Scientist: The site on threonylcarbamoyl-AMP synthase from Pseudomonas putida mixes aromatic and aliphatic side chains with many acidic ones. How does a binder cover the greasy groups while accommodating the charges beside them?

The target sequence is: MVSSWRVQQAAREIRAGAVIAYPTEAVWGLGCDPWNEDAVYRLLALKSRPVDKGLILVADNIRQFDFLFEDFPEDWIDRMGSTWPGPNTWLVPHQDLLPEWVTGQHDTVALRVSDHPQVRELCALVGPLISTSCNPGGRPAAKSRLRVEQYFHGDLDMVLGGALGGRKNPSVIRNLATGEIVRPG

The starting 90-residue minibinder is: MTVREDLEEIFALARAGDYKNSFRADKKALKEKVKSPELREPLLAAQYLIAIAHKKSARGDGTEEEFAEIQRLLAEYERRAEEALGRVEQ

Modelled complex:
């Protein structure tokens, strides 16, 4: 199966350090390569978001996060896997295996396996991807491409087209180690 | 530890295939000591390769050829980092 031409182009842009907008399940997302310091700081600047707050990683499947799971209890893996793909974000100990510009000042990182087909296709090509709502700080998340363009005025390297996934609410956020619900869905 | 000792640790761990701890050492040096853009550049490039090697090793899906290429590139970034350190220390 050929990934759509536009998704393959987005993957090349991300590998080159691009900050892109793309549709997700409920709102438009803003993303980049989590390993690229300049890209992440450009993304944070667009959002006026402090680095210390940390960011979310999305992926196509749980195996893309395996590098973080060394020595995790089996039931932690099962817990995450039972909710994915889907609207569940887990706060996972990062074990100091991610850059500081991803984790901020937290000892956990927010992980989600998306059920949006285009997001999954993109992550299959590039691995885990920074994902956050596509809006400047203090503004509502973008729900249309027009709003994305109004917010950023061509400051993005690419806007990947497509449809939102039809969900109304953001994911629930849970702490993996404690089970605590941090944000209800 | 000095920056030179940090570099030696990062790359010795990577050569030994201990990519997890090599990544941690690289990240710590970049956070705490290495501020010069000239020295940060090869260490950031090394960090990326070390992370790839760690992910491949953890998943069991890297080939011998792929790891050999990663090791060759890491040796190149080590050389560049050592050259940059020499200039910064002047």
């Amino acid at each position: 199966m050929v990934s759509s031409w536009r998704v393959q182009q987005a993957a090349r842009e991300i590998r080159a350090g691009a900050v892109i907008a793309y549709p997700t399940e409920a709102v438009w997302g803003l993303g980049c390569d989590p390993w690229n310091e300049d890209a992440v700081y450009r993304l944070l600047a667009l959002k006026s978001r402090p680095v210390d707050k940390g960011l979310i990683l999305v992926a196509d499947n749980i195996r893309q996060f395996d590098f973080l799971f060394e020595d995790f209890p089996e039931d932690w893996i099962d817990r995450m896997g039972s909710t994915w793909p889907g609207p569940n974000t887990w706060l996972v100990p990062h074990q100091d295996l991610l850059p500081e510009w991803v984790t901020g000042q937290h000892d956990t990182v927010a992980l989600r396996v998306s059920d949006h087909p285009q997001v999954r296709e993109l992550c299959a090509l590039v691995g885990p991807l920074i994902s956050t709502s596509c809006n400047p700080g203090g503004r509502p998340a973008a729900k249309s491409r027009l709003r994305v363009e109004q917010y950023f005025h061509g400051d993005l390297d690419m806007v990947l087209g497509g449809a939102l996934g039809g969900r109304k609410n953001p994911s629930v956020i849970r702490n993996l180690a404690t089970g605590e619900i941090v944000r209800p869905g | 530890m000095t920056v030179r000792e940090d570099l030696e640790e990062i790359f010795a761990l990577a050569r030994a295939g201990d990519y997890k701890n090599s990544f941690r050492a690289d990240k710590k040096a970049l956070k705490e000591k290495v501020k010069s853009p000239e020295l940060r550049e090869p260490l950031l490039a090394a960090q990326y390769l070390i992370a790839i090697a760690h992910k491949k090793s953890a998943r069991g899906d890297g080939t011998e050829e792929e790891f050999a290429e990663i090791q060759r590139l890491l040796a190149e970034y080590e050389r560049r980092a050592e050259e940059a350190l020499g200039r910064v220390e002047q």

Colleague: It begins with two helices. From binder helix 2, Phe23 lies against target Trp35, Leu97 and Leu98, while Lys20 and Lys27 pair with target Glu70 and Asp96. Helix 3 covers target Trp35, Phe67 and Trp101. All structures and outcomes here come from computation, not experiment.

Scientist: How does the mutant with D26N and R59S fare against the starting design?

Colleague: It fares better in the prediction and becomes the incumbent, the design that further edits build on. Binder position 26 has no steady target contact before or after. Binder Arg59 grazes target Arg63, Gln64 and Asp66, and serine still grazes Arg63 and Asp66. Elsewhere, binder Lys31 stops resting on target Glu100. Removing a positive charge near target Arg63 may help, but neither edit can be credited alone.

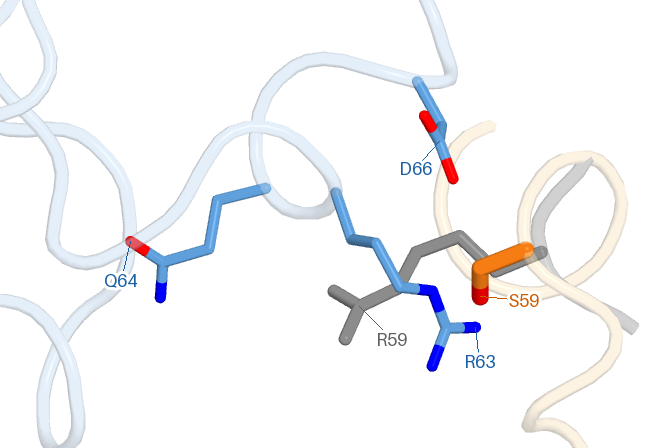
R59S is shown near target Arg63, Gln64 and Asp66, with the old side chain gray, the new one orange and target residues blue. Only one of the repeated predictions is pictured each time, with dashes for its possible hydrogen bonds; the discussion ignores those that don't recur across predictions.

Scientist: What is the expected effect of K27V on binding?

Colleague: It is expected to diminish binding greatly. Binder Lys27 forms a salt bridge with target Asp96, hydrogen bonds to the Leu98 backbone and lies along that loop through Glu100. Valine only brushes target Asp96 and Leu98, probably because it is too short and has no amine to offer.

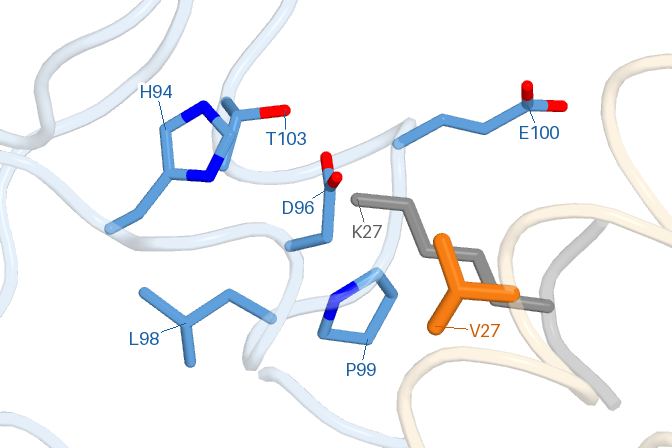
K27V is shown with target Asp96, Leu98, Pro99 and Glu100.

Scientist: Does P42A tighten or loosen the modelled complex?

Colleague: It tightens the modelled complex and is carried forward. Neither residue at binder position 42 steadily touches the target, but binder Lys31 regains its contact with target Glu100 and adds a salt bridge. Proline lacks a backbone amide hydrogen, so alanine may steady helix 3, an indirect effect that the contacts cannot confirm.

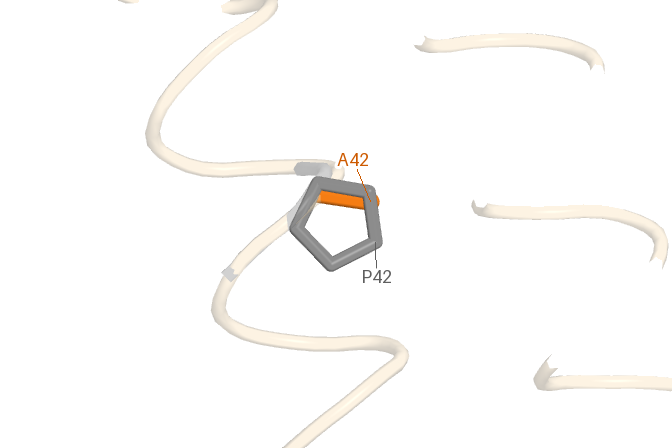
P42A is shown with no target residue close enough to draw.

Scientist: Does K20H weaken the interaction?

Colleague: Yes, it is predicted to weaken it sharply. Binder Lys20 forms salt bridges with target Glu70 and Asp71. Histidine still touches target Leu97, but offers the acids only a hydrogen bond to Glu70. Among other changes, binder Tyr48 loses its hydrogen bond to target Asp33. A shorter, mostly neutral side chain seems a poor match for adjacent carboxylates.

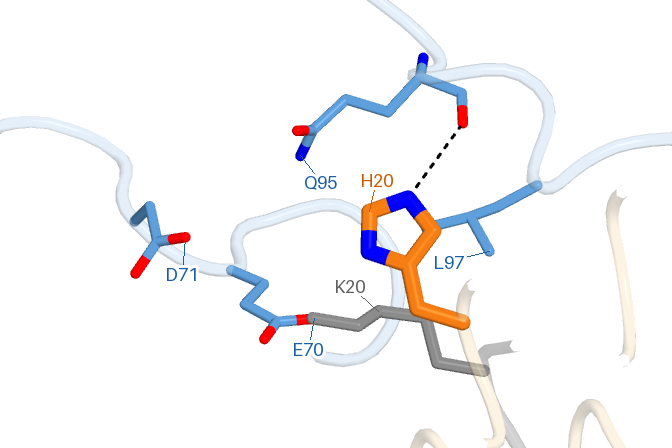
K20H is shown with target Glu70, Asp71 and Leu97.

Scientist: Give me a call on A51L: keep, cut, or indifferent?

Colleague: Cut; predicted binding is far worse. Binder Ala51 sits against target Trp35, and leucine reaches target Phe67 as well. However, binder Phe23 leaves target Pro99, binder Lys55 leaves target Trp35, and binder Tyr48 loses its bond to target Asp33. The added bulk probably disturbs a close fit.

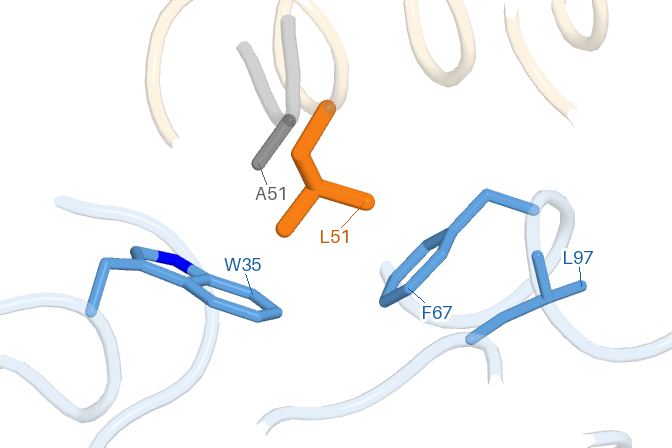
A51L is shown with target Trp35, Phe67 and Leu97.

Scientist: How does R40L fare compared with the incumbent?

Colleague: It fares worse in the model. Binder Arg40, on helix 3, makes a salt bridge with target Glu37, whereas leucine finds no steady partner. Losing that charge pair is the likely cost.

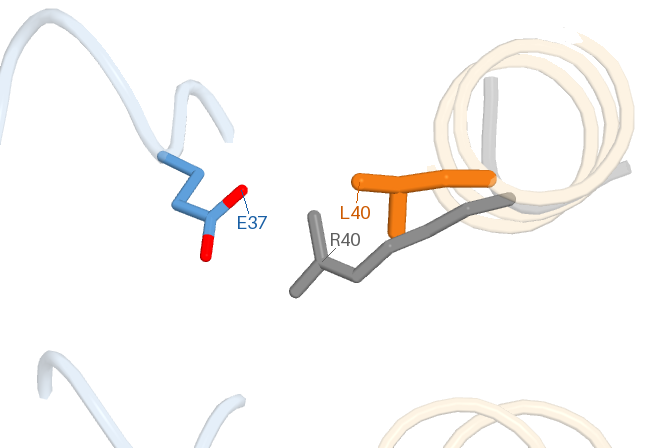
R40L is shown with target Glu37.

Scientist: What should I expect from H54W together with K55I?

Colleague: Expect much weaker binding. Binder His54 rests on target Phe67 and Leu97, and binder Lys55 on target Trp35 and Phe67. The mutant cannot be placed reliably on the target, so there are no new contacts to interpret, and this pair does not reveal which edit is responsible.

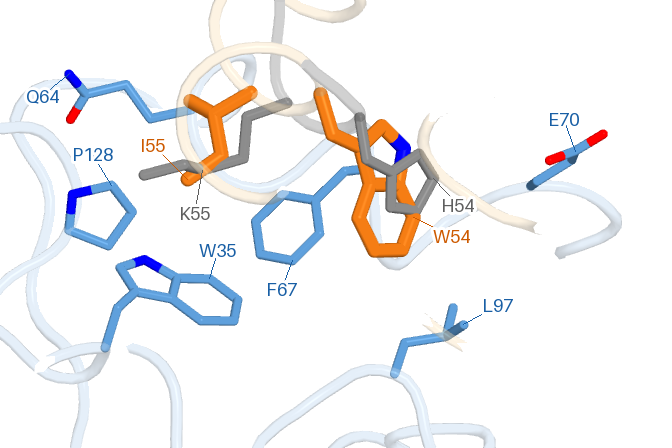
H54W and K55I are shown with target Trp35, Phe67, Leu97 and Pro128.

Scientist: Do F23K and H54Y together tighten or loosen the complex?

Colleague: They loosen the modelled complex greatly, and the binder sits differently. Binder position 23 trades nonpolar contact with target Leu97, Leu98 and Pro99 for a salt bridge with target Glu70. Binder position 54 leaves target Phe67 and Leu97 and finds no steady replacement. Lost hydrophobic coverage is a plausible cause, though either edit could drive it.

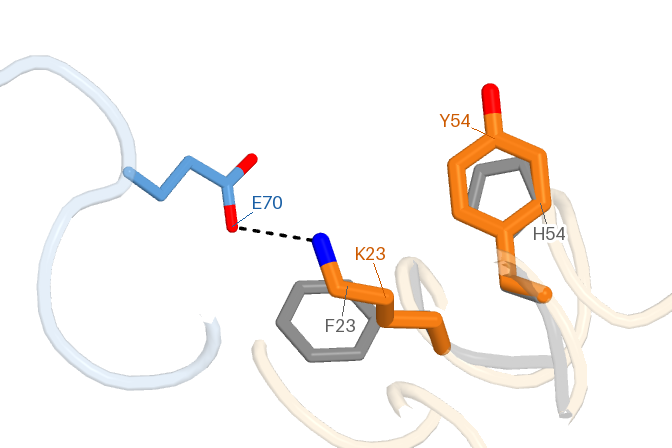
F23K and H54Y are shown with target Glu70, the old binder laid onto the new pose.

Scientist: Does F23L with L44A weaken the interaction?

Colleague: Yes, the computed interaction is far weaker. Binder Leu23 retains only target Leu97 from the ring's former partners. Binder Leu44 leans on target Trp101, which alanine hardly reaches. New contacts, including binder Leu30 against target Trp101, do not compensate. Shrinking both side chains probably leaves the surface underfilled, but their shares cannot be separated.

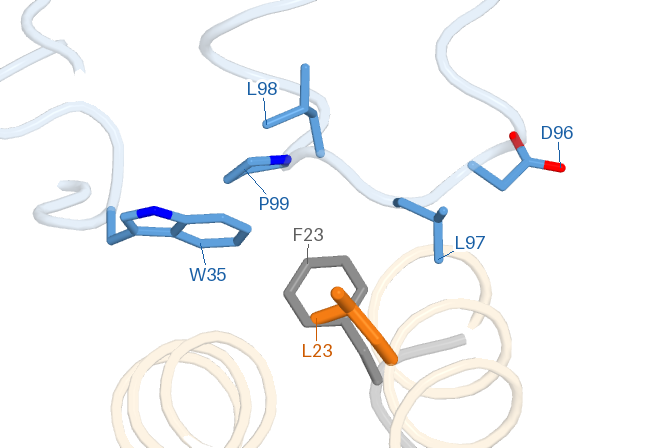
F23L is shown with target Trp35, Leu97, Leu98 and Pro99.

Scientist: Keep, cut, or indifferent on F23K with R24I?

Colleague: Cut; modelled binding worsens greatly and the pose changes. Binder Lys23 merely skims target Glu70. Binder Arg24 hydrogen bonds to the backbone of target Gln95 and lies against Asp96 and Leu97, while isoleucine holds nothing steadily. Both positions give up the same target loop, which may explain the rearrangement.

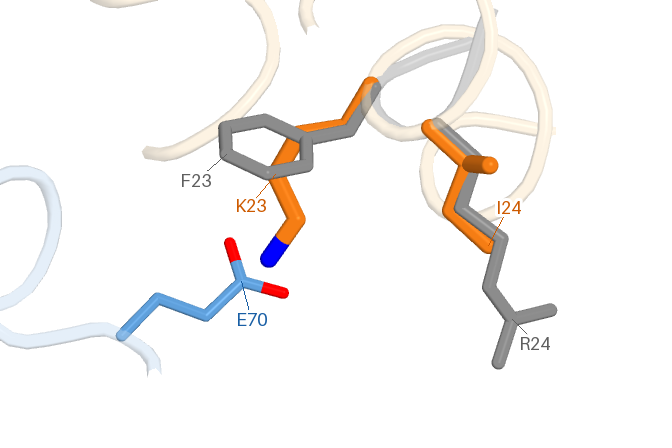
F23K and R24I are shown with target Glu70, the old binder laid onto the new pose.

Scientist: How does L44F compare with the incumbent?

Colleague: It is predicted to fare far worse. Binder Leu44 contacts target Trp101, but phenylalanine meets target Trp35, Leu97, Leu98 and Pro99 in a different binding arrangement. The ring may not fit where leucine does, and touching more residues need not mean a better interface.

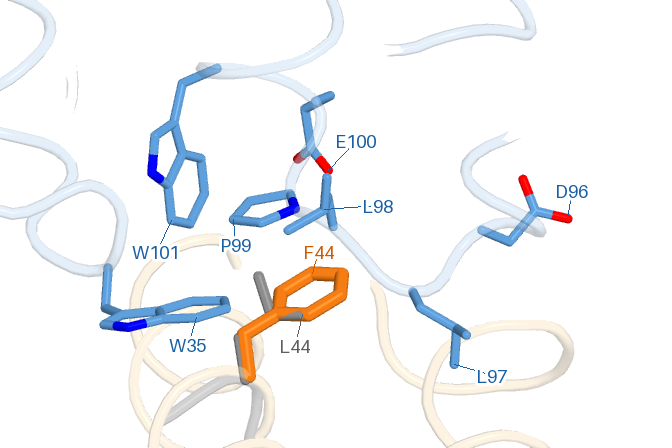
L44F is shown with target Trp35, Leu97, Pro99 and Trp101, the old binder laid onto the new pose.

Scientist: What is the expected effect of H54W alone?

Colleague: It is expected to diminish binding severely. Binder His54 fits against target Phe67 and Leu97, while tryptophan yields no trustworthy placement, perhaps because it is too large. This edit could account for the earlier result with K55I, so the effect of that isoleucine remains unknown.

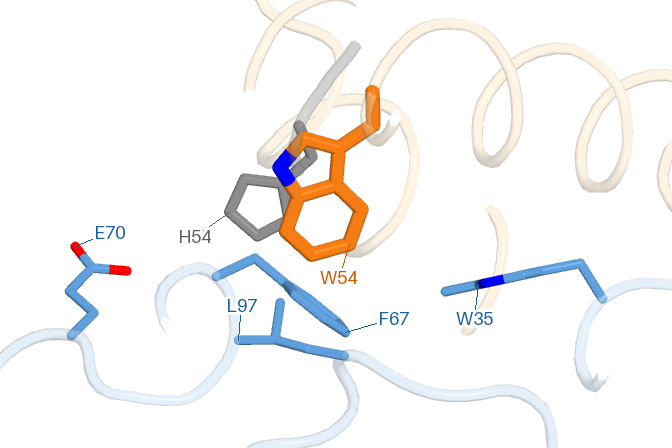
H54W is shown with target Trp35, Phe67, Glu70 and Leu97.

Scientist: Is the complex tighter or looser with Y48R and H54Y?

Colleague: It is much looser in the model. Binder Tyr48 hydrogen bonds to target Asp33 and rests against Trp35. Arginine instead bonds to the backbone of target Trp35 and touches Asn36. Binder Tyr54 keeps histidine's partners, target Phe67 and Leu97. That suggests a cost at binder position 48, but both mutants containing H54Y do badly, so it remains suspect too.

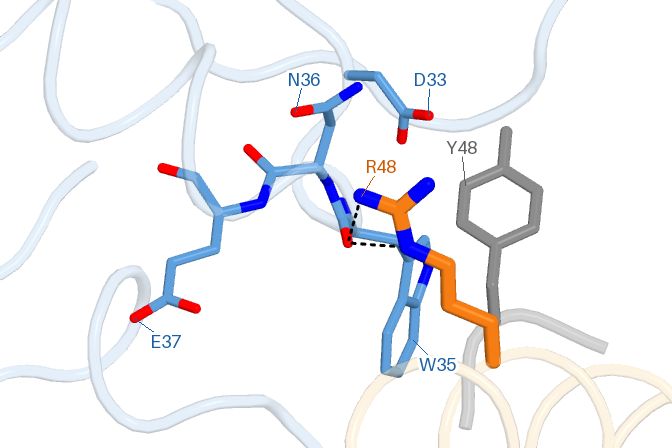
Y48R is shown with target Asp33, Trp35 and Asn36.

Scientist: Does K27M with K55S weaken the interaction?

Colleague: Yes, the predicted loss is large, and the binder shifts. Binder Met27 exchanges lysine's salt bridge and backbone hydrogen bond for contact with target Trp35 and Leu97 through Pro99. Binder Ser55 leaves target Trp35 and Phe67 and hydrogen bonds to Gln64. Binder Lys20 also loses its bridge to target Glu70. As with K27V, the missing amine may matter, though serine could contribute.

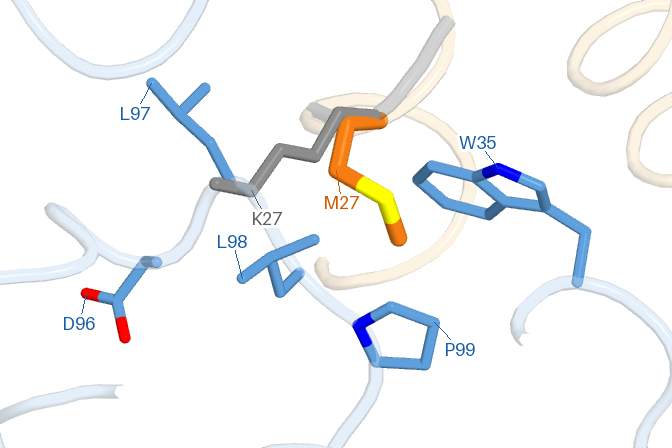
K27M is shown with target Trp35, Asp96 and Leu98, the old binder laid onto the new pose.

Scientist: What is your call on K31N?

Colleague: Indifferent; predicted binding is about flat, so the incumbent stays. Binder Lys31 has a salt bridge with target Glu100, and asparagine substitutes a hydrogen bond to the same residue. Either that suffices or the contact contributes little.

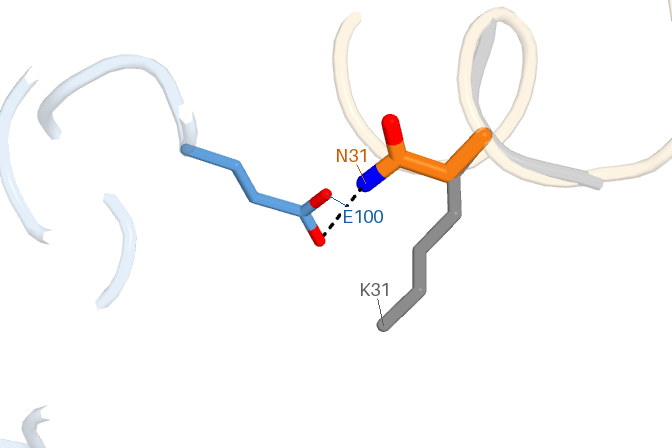
K31N is shown with target Glu100.

Scientist: How does K55M fare against the incumbent?

Colleague: It fares better in the prediction and is carried forward. Binder Met55 keeps lysine's contacts with target Trp35 and Phe67 and adds Pro128, while binder Phe23 gains contact with target Trp35. Lysine here apparently serves mainly as a hydrocarbon chain, and methionine offers similar reach without bringing a charge to a nonpolar patch.

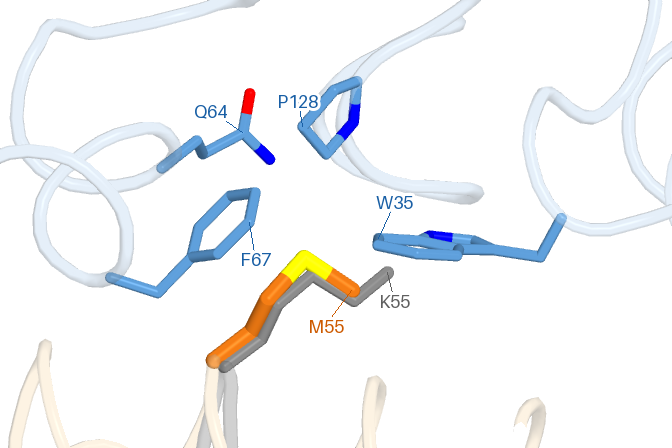
K55M is shown with target Trp35, Phe67 and Pro128.

Scientist: What effect is expected from R40W?

Colleague: It is expected to diminish binding greatly. Binder Trp40 lies against target Glu37, as binder Leu44 now does, but the salt bridge is gone. Together with R40L, this suggests that the position needs its positive charge more than bulk.

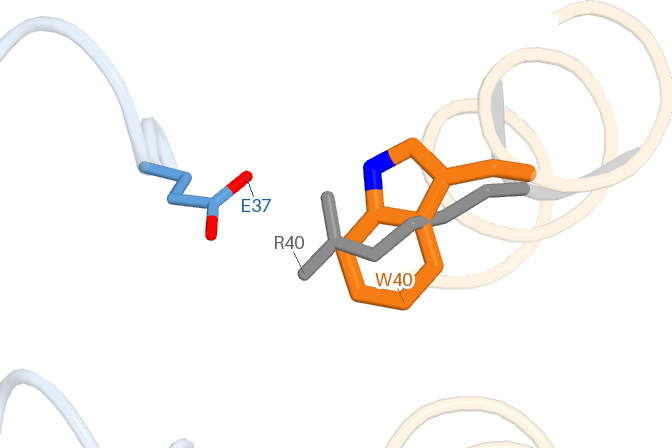
R40W is shown with target Glu37.

Scientist: Which design comes out best overall?

Colleague: The one carrying D26N, P42A, K55M and R59S. It is predicted to bind far better than the start, and its interface is modelled with confidence.

Its sequence is: MTVREDLEEIFALARAGDYKNSFRANKKALKEKVKSPELREALLAAQYLIAIAHMKSASGDGTEEEFAEIQRLLAEYERRAEEALGRVEQ

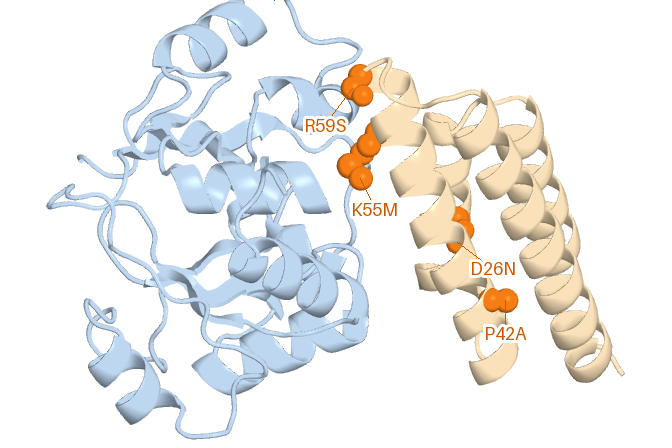
The whole final complex is shown with the target pale blue, the binder pale orange and side chains that differ from the start as orange spheres.

Scientist: What does this target want from a binder?

Colleague: The predictions favor a closely fitted, largely nonpolar centre. Binder Phe23 covers target Trp35 and Leu97 through Pro99, and binder Leu44 meets target Trp101. Small Ala51 and flexible Met55 on the binder fit against target Trp35, while binder His54 spans target Phe67 and Leu97. Binder Tyr48 adds a ring beside target Trp35 and a hydrogen bond to Asp33.

Around that centre, they favor long, positive side chains: binder Lys20, Lys27 and Arg40 pair with target Glu70, Asp96 and Glu37, respectively, and binder Arg24 holds the backbone of target Gln95. Binder position 31 tolerates asparagine, and position 42 does better with alanine than proline. The evidence for binder positions 23, 24 and 48 comes only from paired edits.

They disfavor removing the charges at binder positions 20, 27 and 40, or adding bulk at 44, 51 and 54. Replacing a charge with a hydrophobic side chain looks useful where, as at binder position 55, the original residue lies on nonpolar surface without making a salt bridge.